Side-chain changes in a minibinder against a Thermoplasmata aldolase-domain protein

The starting design was a 64-residue minibinder that rested its first and third helices against a class II aldolase/adducin N-terminal domain-containing protein from Thermoplasmata. All the structures and effects on binding described here came from a structure prediction model, and none was measured in a laboratory.

Target sequence, possibly one domain of the full protein: MEGFGLQFFQLSKDKVRPPVILEVIQLGREVADKTGIVSVRYGKRMVSTAFPMPLNKLTEDVFVEVVDYDPVKNTLMFIGEPQPSALLAVHLLLLRVREDINLIVHLHKVEENTVDPLKRAKEIFSSVKGEGYVFKNKEESLFFGKGFADTVERLKEEM

Starting binder: SDIKFEGDINGEEVLYLFTYAKKGSKESIEAIKDAMKRIKNSDQEPEEKKFYLKELEEILKEVQ

Modelled complex:
């Protein structure tokens, strides 16, 4: 029974408005005109822009709160109105293993609706060897951050 | 590094072992085999056990 994509379980349509989203919007204004997703640790959960879009055009309406991801049932549980990207499951897995990281900026032009989140997390960790801060391939760049300041600095150095 | 988990096996532990286990390391091989033993002896659902055992077996093949 292989071939089924990631399932999305919307727990609520409540608007996601924690103060940290304003910092994410500001981060987007400080980077070059790039398309991607920004995810932030939020306790045991994650607050994230929902899908790839120009980071300098982020608004409060594009955020979701990711509550959990179950790899066995391939299900992402979230709060908010926008449809999440499958990449948010990947980001949650990365944050849960890398406790030193609080922020992910993932530059990617296209939506990946059929990604295997555990496999993608393994690919990323194979590249960064569990301690690196930058993953890149031909189609994407992913930046880890401890906070907003170091992440912005790292993004500027790589652009 | 101290590869040590307790309780039910989950995706976080599998990904941790994948990331930090070292090829040829006796400690890494033992940690993976311990995780496999823990899931075999656990009360987790059969579908969960099958999923995580497959993942751990793949890691073991790469590390041995």
């Amino acid at each position: 029974m292989e071939g089924f994509g990631l399932q999305f379980f919307q727990l609520s349509k409540d608007k996601v408005r924690p103060p940290v989203i304003l910092e994410v919007i500001q981060l987007g204004r400080e980077v070059a005109d790039k398309t991607g997703i920004v995810s932030v640790r939020y306790g045991k959960r994650m607050v994230s822009t929902a899908f790839p879009m120009p980071l300098n055009k982020l608004t409060e309406d594009v955020f979701v709160e990711v509550v959990d991801y179950d790899p066995v049932k391939n299900t992402l549980m979230f709060i908010g109105e926008p449809q999440p990207s499958a990449l948010l499951a990947v980001h949650l897995l990365l944050l849960r293993v890398r406790e030193d990281i609080n922020l992910i900026v993932h530059l990617h032009k296209v939506e990946e609706n059929t990604v295997d989140p555990l496999k993608r997390a393994k690919e990323i960790f194979s590249s960064v060897k569990g301690e690196g801060y930058v993953f890149k391939n031909k189609e994407e760049s992913l930046f880890f951050g401890k906070g907003f300041a170091d992440t912005v600095e790292r993004l500027k150095e790589e652009m | 590094s101290d590869i040590k988990f307790e309780g039910d096996i989950n995706g976080e532990e599998v990904l941790y072992l994948f990331t930090y286990a070292k090829k040829g390391s006796k400690e890494s091989i033992e940690a993976i085999k311990d995780a496999m033993k823990r899931i075999k002896n656990s009360d987790q659902e059969p579908e969960e056990k099958k999923f995580y055992l497959k993942e751990l077996e793949e890691i073991l093949k790469e590390v041995q």

On binder helix 1, L15 sat in a largely hydrophobic patch formed by target residues L93, V97, L118, A121, K122 and F125. Around it, binder E12 lay against target R96, F18 against target K122 and T19 against target F125, while Y20 hydrogen bonded to the target backbone at G130.

On binder helix 3, E47, E48, F51 and Y52 gathered around V72 in a target loop, with F51 also reaching target P71 and L118. Binder E55 touched target L118 and formed a salt bridge with target K122. Each candidate was made from, and compared with, the best design up to that point, called the working design.

1. The first candidate combined F18S, F51I and E55K. F18 had rested on target K122, F51 had covered target P71, V72 and L118, and E55 had touched L118 and paired with K122. The candidate was predicted to bind far worse, and the starting design was kept. The model could not place it reliably on the target. Removing two aromatic rings and putting a positive charge opposite a lysine could each have hurt, but their shares could not be separated.

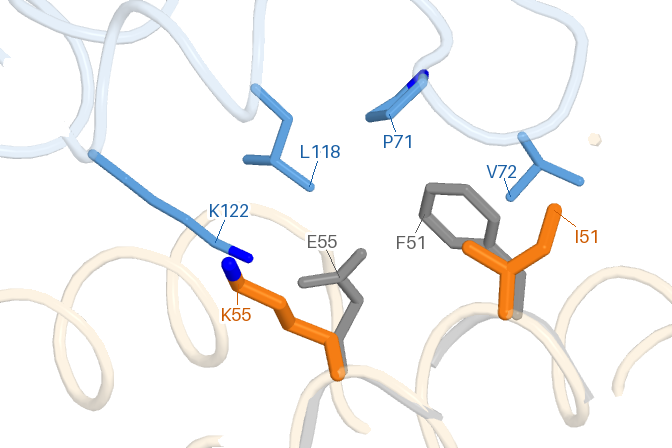
F51I and E55K overlaid on the starting pose near target P71, V72, L118 and K122, with old side chains in gray, new ones in orange and target residues in blue. Only one of the repeated predictions is pictured each time, with dashes for its possible hydrogen bonds; the discussion ignores those that don't recur across predictions.

2. Next came E12T with K61A. Binder E12 had leaned on target R96 while lying close to the like charge of target E99, and K61 on helix 3 had made no lasting contact. The modelled interface improved, and this became the working design. T12 still touched R96, and A61 stayed clear of the target. A neutral threonine plausibly kept the useful contact while relieving repulsion from E99, although the helix-friendly alanine may also have helped.

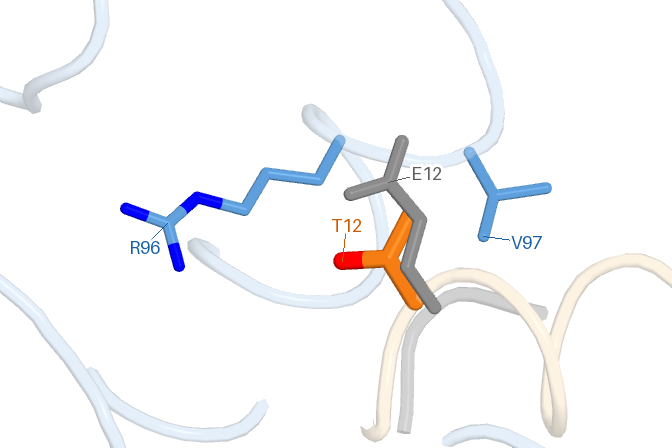
E12T beside target R96 and V97.

3. E58W put a tryptophan on binder helix 3, where the glutamate had no regular contact with the target. The mutation was predicted to be severely damaging and was dropped. W58 found no steady partner either, so the contacts did not explain the result. One possibility is that a bulky hydrophobic ring suited this part of the binder's own structure less well than a charged side chain.

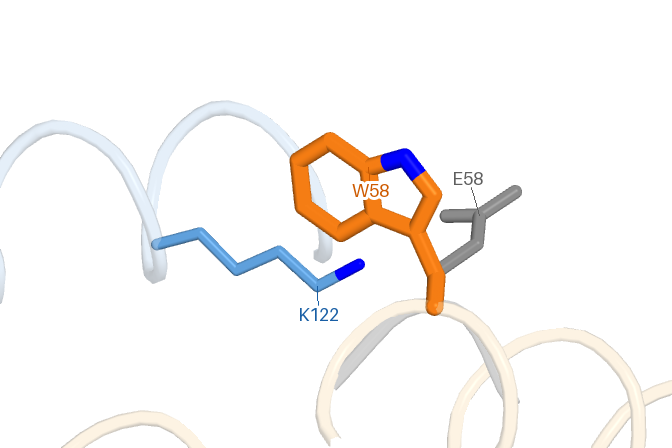
E58W, with target K122 shown.

4. Y20H replaced the binder tyrosine that lay against target G130 and hydrogen bonded to its backbone. This candidate was predicted to bind worse, so Y20 stayed. The histidine only grazed target V97, and the link to G130 was gone. Histidine can also form hydrogen bonds, but it is shorter than tyrosine and probably could not span the distance to that loop.

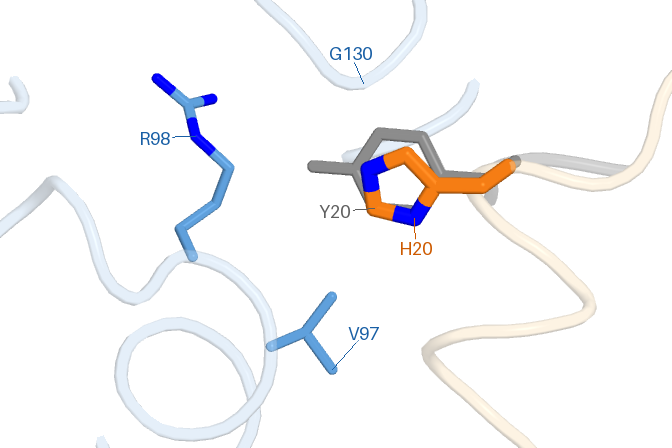
Y20H among target V97, R98 and G130.

5. In F18R, arginine took the place of the binder ring that rested on target K122. The modelled interface deteriorated sharply, and the working design stood. No dependable binding arrangement emerged. A phenyl ring can lie along the hydrocarbon stem of a lysine and leave its charged tip free, whereas arginine likely gave up that fit and brought a second positive charge close by.

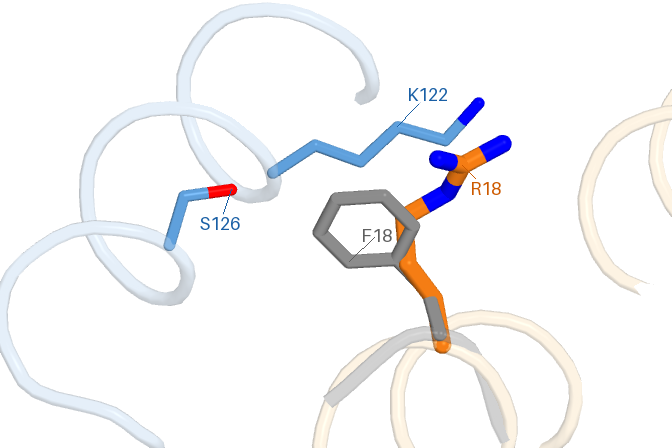
F18R superimposed on the working design's pose, next to target K122 and S126.

6. F18Y and E48Q were tried together, at binder positions that had touched target K122 and V72 respectively. The pair was predicted to be very damaging and was not kept. Y18 and Q48 held on to the same partners, while binder E55 lost its contact with target L118. These small differences hardly accounted for so large an effect. The added hydroxyl, the missing negative charge or both could have been responsible.

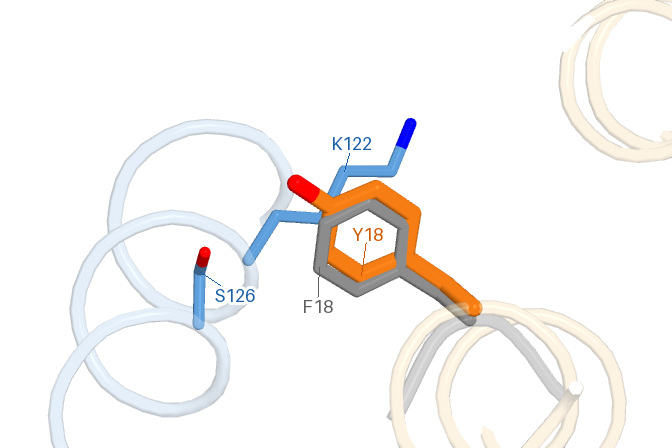
F18Y alongside target K122 and S126.

7. I9V trimmed one carbon from a binder loop residue that had no steady contact with the target. The candidate was predicted to bind better, and V9 was carried forward with T12 and A61. The valine did not engage the target either, so any benefit was presumably indirect, perhaps through the way the loop positioned helix 1. Binder E55 again came away from target L118, which suggested that this loss alone had not caused the result in candidate 6.

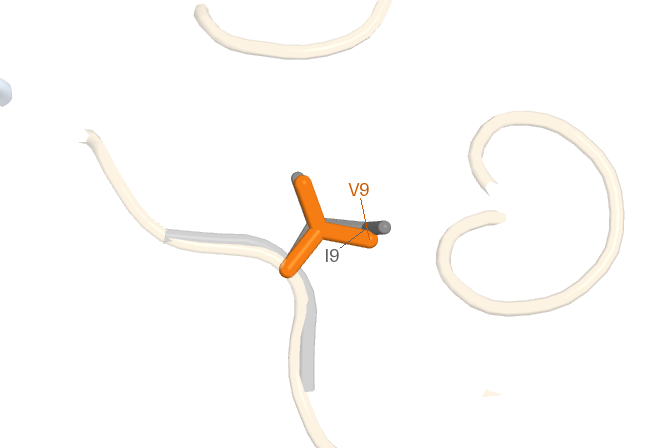
I9V in the binder, with no target residue near enough to show.

8. This candidate paired T19F with Y20H. Binder T19 had sat against target F125, and Y20 had supplied the hydrogen bond to target G130. Predicted binding was much worse, and both mutations were discarded. F19 touched target F125 and S126, while H20 merely brushed F125 and no longer reached G130. Y20H had already been unfavorable alone, and the wider contact at position 19 did not rescue it. Whether the larger ring added a penalty of its own remained uncertain.

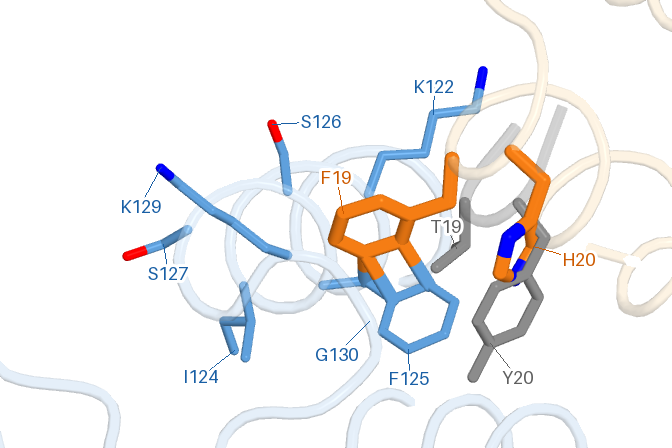
T19F and Y20H facing the target stretch that includes K122, F125, S126 and G130.

9. S25D added a negative charge in a binder loop, where the serine had made no consistent target contact. It was predicted to be tolerated, leaving binding about the same, and the working design kept S25. D25 also stayed off the target. Elsewhere, a salt bridge appeared between binder E47 and target K73 without a clear benefit, possibly because exposed ion pairs gain little over their interactions with water.

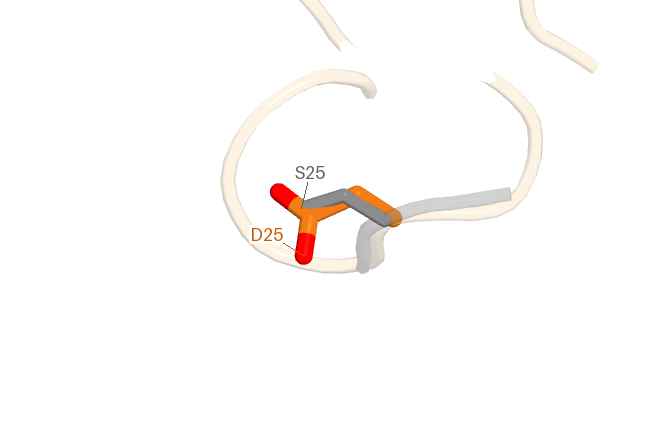
S25D in the binder, with no target residue within drawing distance.

10. L15Y and F18W enlarged two side chains on binder helix 1. L15 had occupied the patch of target L93, V97, L118, A121, K122 and F125, with F18 beside it on K122. The modelled interface deteriorated badly, and the candidate was set aside. The binder shifted, bringing Y15 onto target P71, V72 and L118 and W18 onto V72. Binder T12, Y16 and Y20 lost their respective contacts with target R96, V97 and G130. One or both of the larger rings probably could not fit the original arrangement.

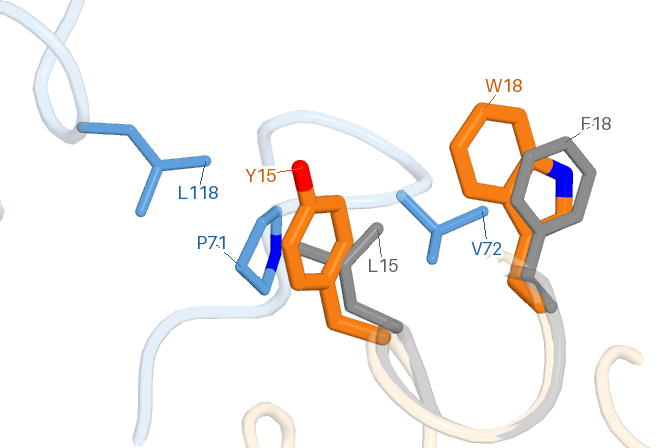
L15Y and F18W near target P71, V72 and L118, with the earlier binder overlaid on the candidate's pose.

11. E13I, Y20H and F51K came as a set. Binder E13 had no regular target partner, Y20 had bonded to target G130, and F51 had lain across target P71, V72 and L118. Together they were predicted to be highly damaging, and none was retained. The model gave no trustworthy placement for the binder. Beyond the cost already seen for Y20H, a charged lysine seemed a poor match for the nonpolar surface under F51, though this candidate did not isolate it.

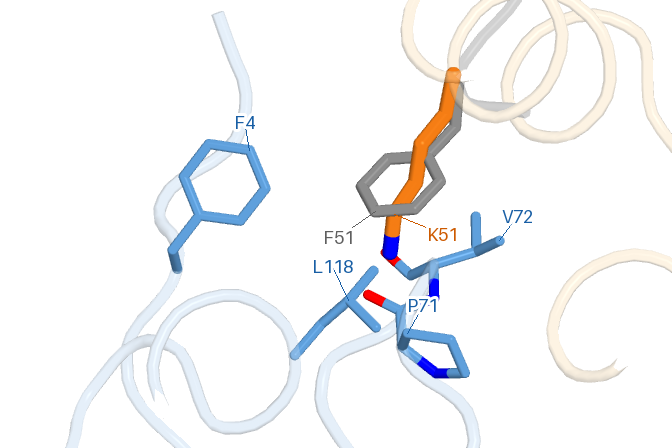
F51K laid onto the working design's pose, with target F4, P71, V72 and L118.

12. Another candidate carried F18L, E47I and Y52R. In the working design, F18 lay on target K122, E47 only skimmed target V72, and Y52 met both P71 and V72 of the target. It was predicted to bind far worse and was dropped. With no reliable pose, the new contacts could not be read. The loss of an aromatic ring from each binding helix was a plausible cause, but E47I could not be excluded.

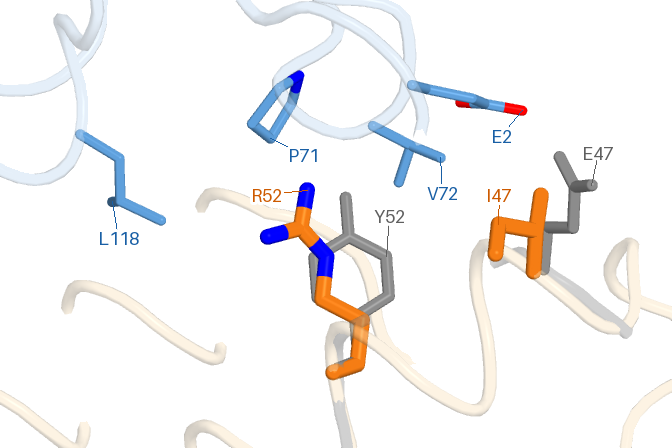
Y52R and E47I placed on the working design's pose, near target E2, P71, V72 and L118.

13. T12I and F18W changed the binder residues that touched target R96 and K122 respectively. A large deterioration of the modelled interface followed, so the working design was unchanged. I12 reached target V97 as well as R96, and W18 remained on K122, leaving no obvious explanation in the contacts. Every candidate that replaced F18 had fared poorly, which cast suspicion on the tryptophan without clearing the isoleucine.

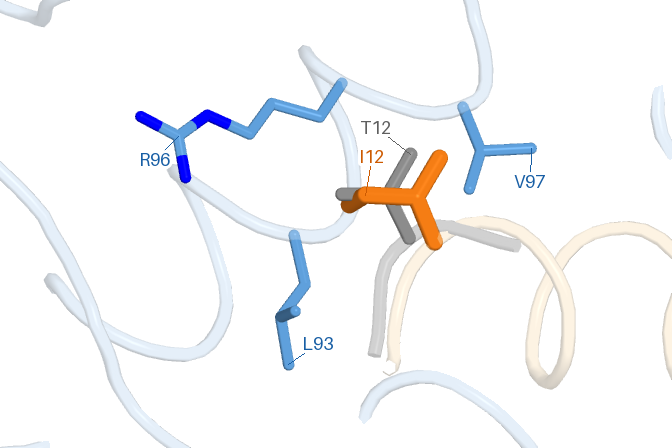
T12I next to target L93, R96 and V97.

14. E48F and E55W exchanged two acidic residues on binder helix 3 for aromatic ones. E48 had rested against target V72, and E55 had formed the salt bridge to target K122. The exchange was predicted to be strongly damaging, and both glutamates stayed. The model could not settle on a bound position. Losing the charge partner for K122 was a likely contributor, and the added bulk may have kept the helix from seating.

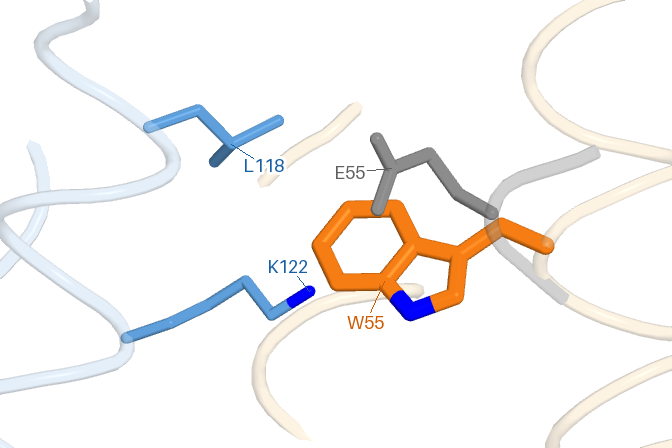
E55W with target L118 and K122.

15. D2L, in a binder loop, was combined with K37E and I39V on helix 2. None of the original residues had touched the target consistently. The combination was predicted to be advantageous and became the working design. The new side chains also stayed out of the interface, and binder L15 lost its contact with target L118, so the contacts did not explain the gain. A change in the binder's own folding or packing was possible, with no single mutation identifiable as the cause.

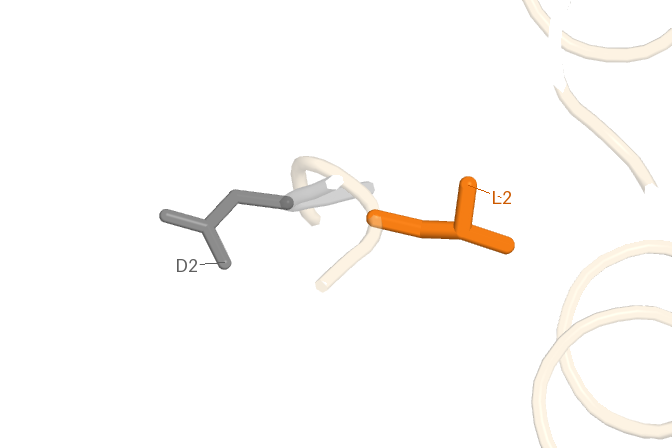
D2L in the binder, too far from the target for any of its residues to appear.

16. Y52H put a smaller ring at the helix 3 position where the binder's tyrosine had covered target P71 and V72. This candidate was predicted to bind much worse, and Y52 was retained. H52 made only glancing contact with V72 and none with P71, although binder L15 regained target L118. The smaller, more polar histidine probably covered the nonpolar loop too poorly.

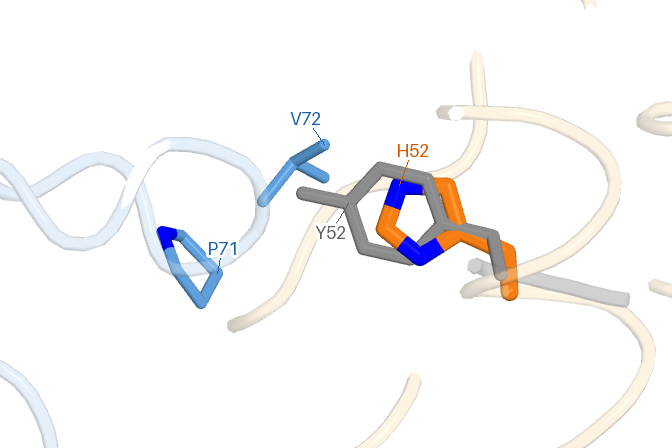
Y52H beside target P71 and V72.

The best design overall was candidate 15, which carried D2L, I9V, E12T, K37E, I39V and K61A. It was predicted to bind far better than the starting design, and its interface was modelled with confidence.

Final binder: SLIKFEGDVNGTEVLYLFTYAKKGSKESIEAIKDAMERVKNSDQEPEEKKFYLKELEEILAEVQ

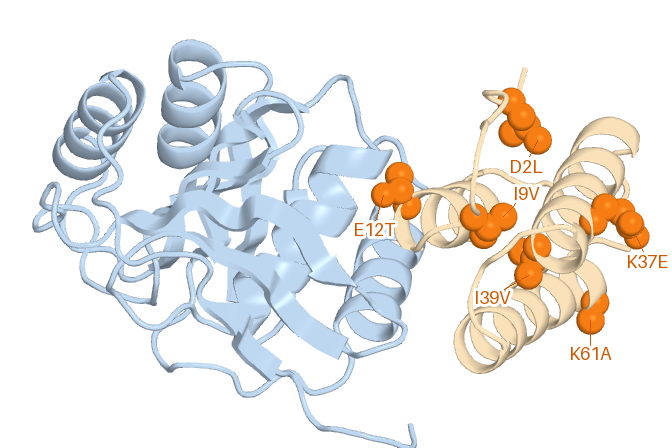
The whole final complex, with the target in pale blue, the binder in pale orange and the side chains that differ from the start as orange spheres.

For this target, the predictions favored a binder that covered two neighboring nonpolar areas with closely sized side chains. On helix 1, that meant leucine at position 15 in the patch around target L93, V97 and F125, phenylalanine at 18 along target K122, and tyrosine at 20, long enough to hydrogen bond to the backbone of target G130. Binder Y16 and T19 added contacts with target V97 and F125, and a small neutral residue at 12 appeared to suit the spot beside target R96 and E99. On helix 3, the favored arrangement had F51 and Y52 over target P71 and V72, E48 alongside, and E55 paired with target K122. Single mutations supported the choices at 18, 20 and 52, while the others rested on combined changes or contacts alone.

The predictions disfavored positive charge facing target K122, histidine in place of Y20 or Y52, and candidates that added larger aromatic rings in or near the interface, even when those rings touched more of the target. Apart from E12T, every retained mutation lay outside the contact surface, so the favored course was to preserve the leucine, the aromatic contacts and the salt bridge while making modest changes elsewhere in the binder.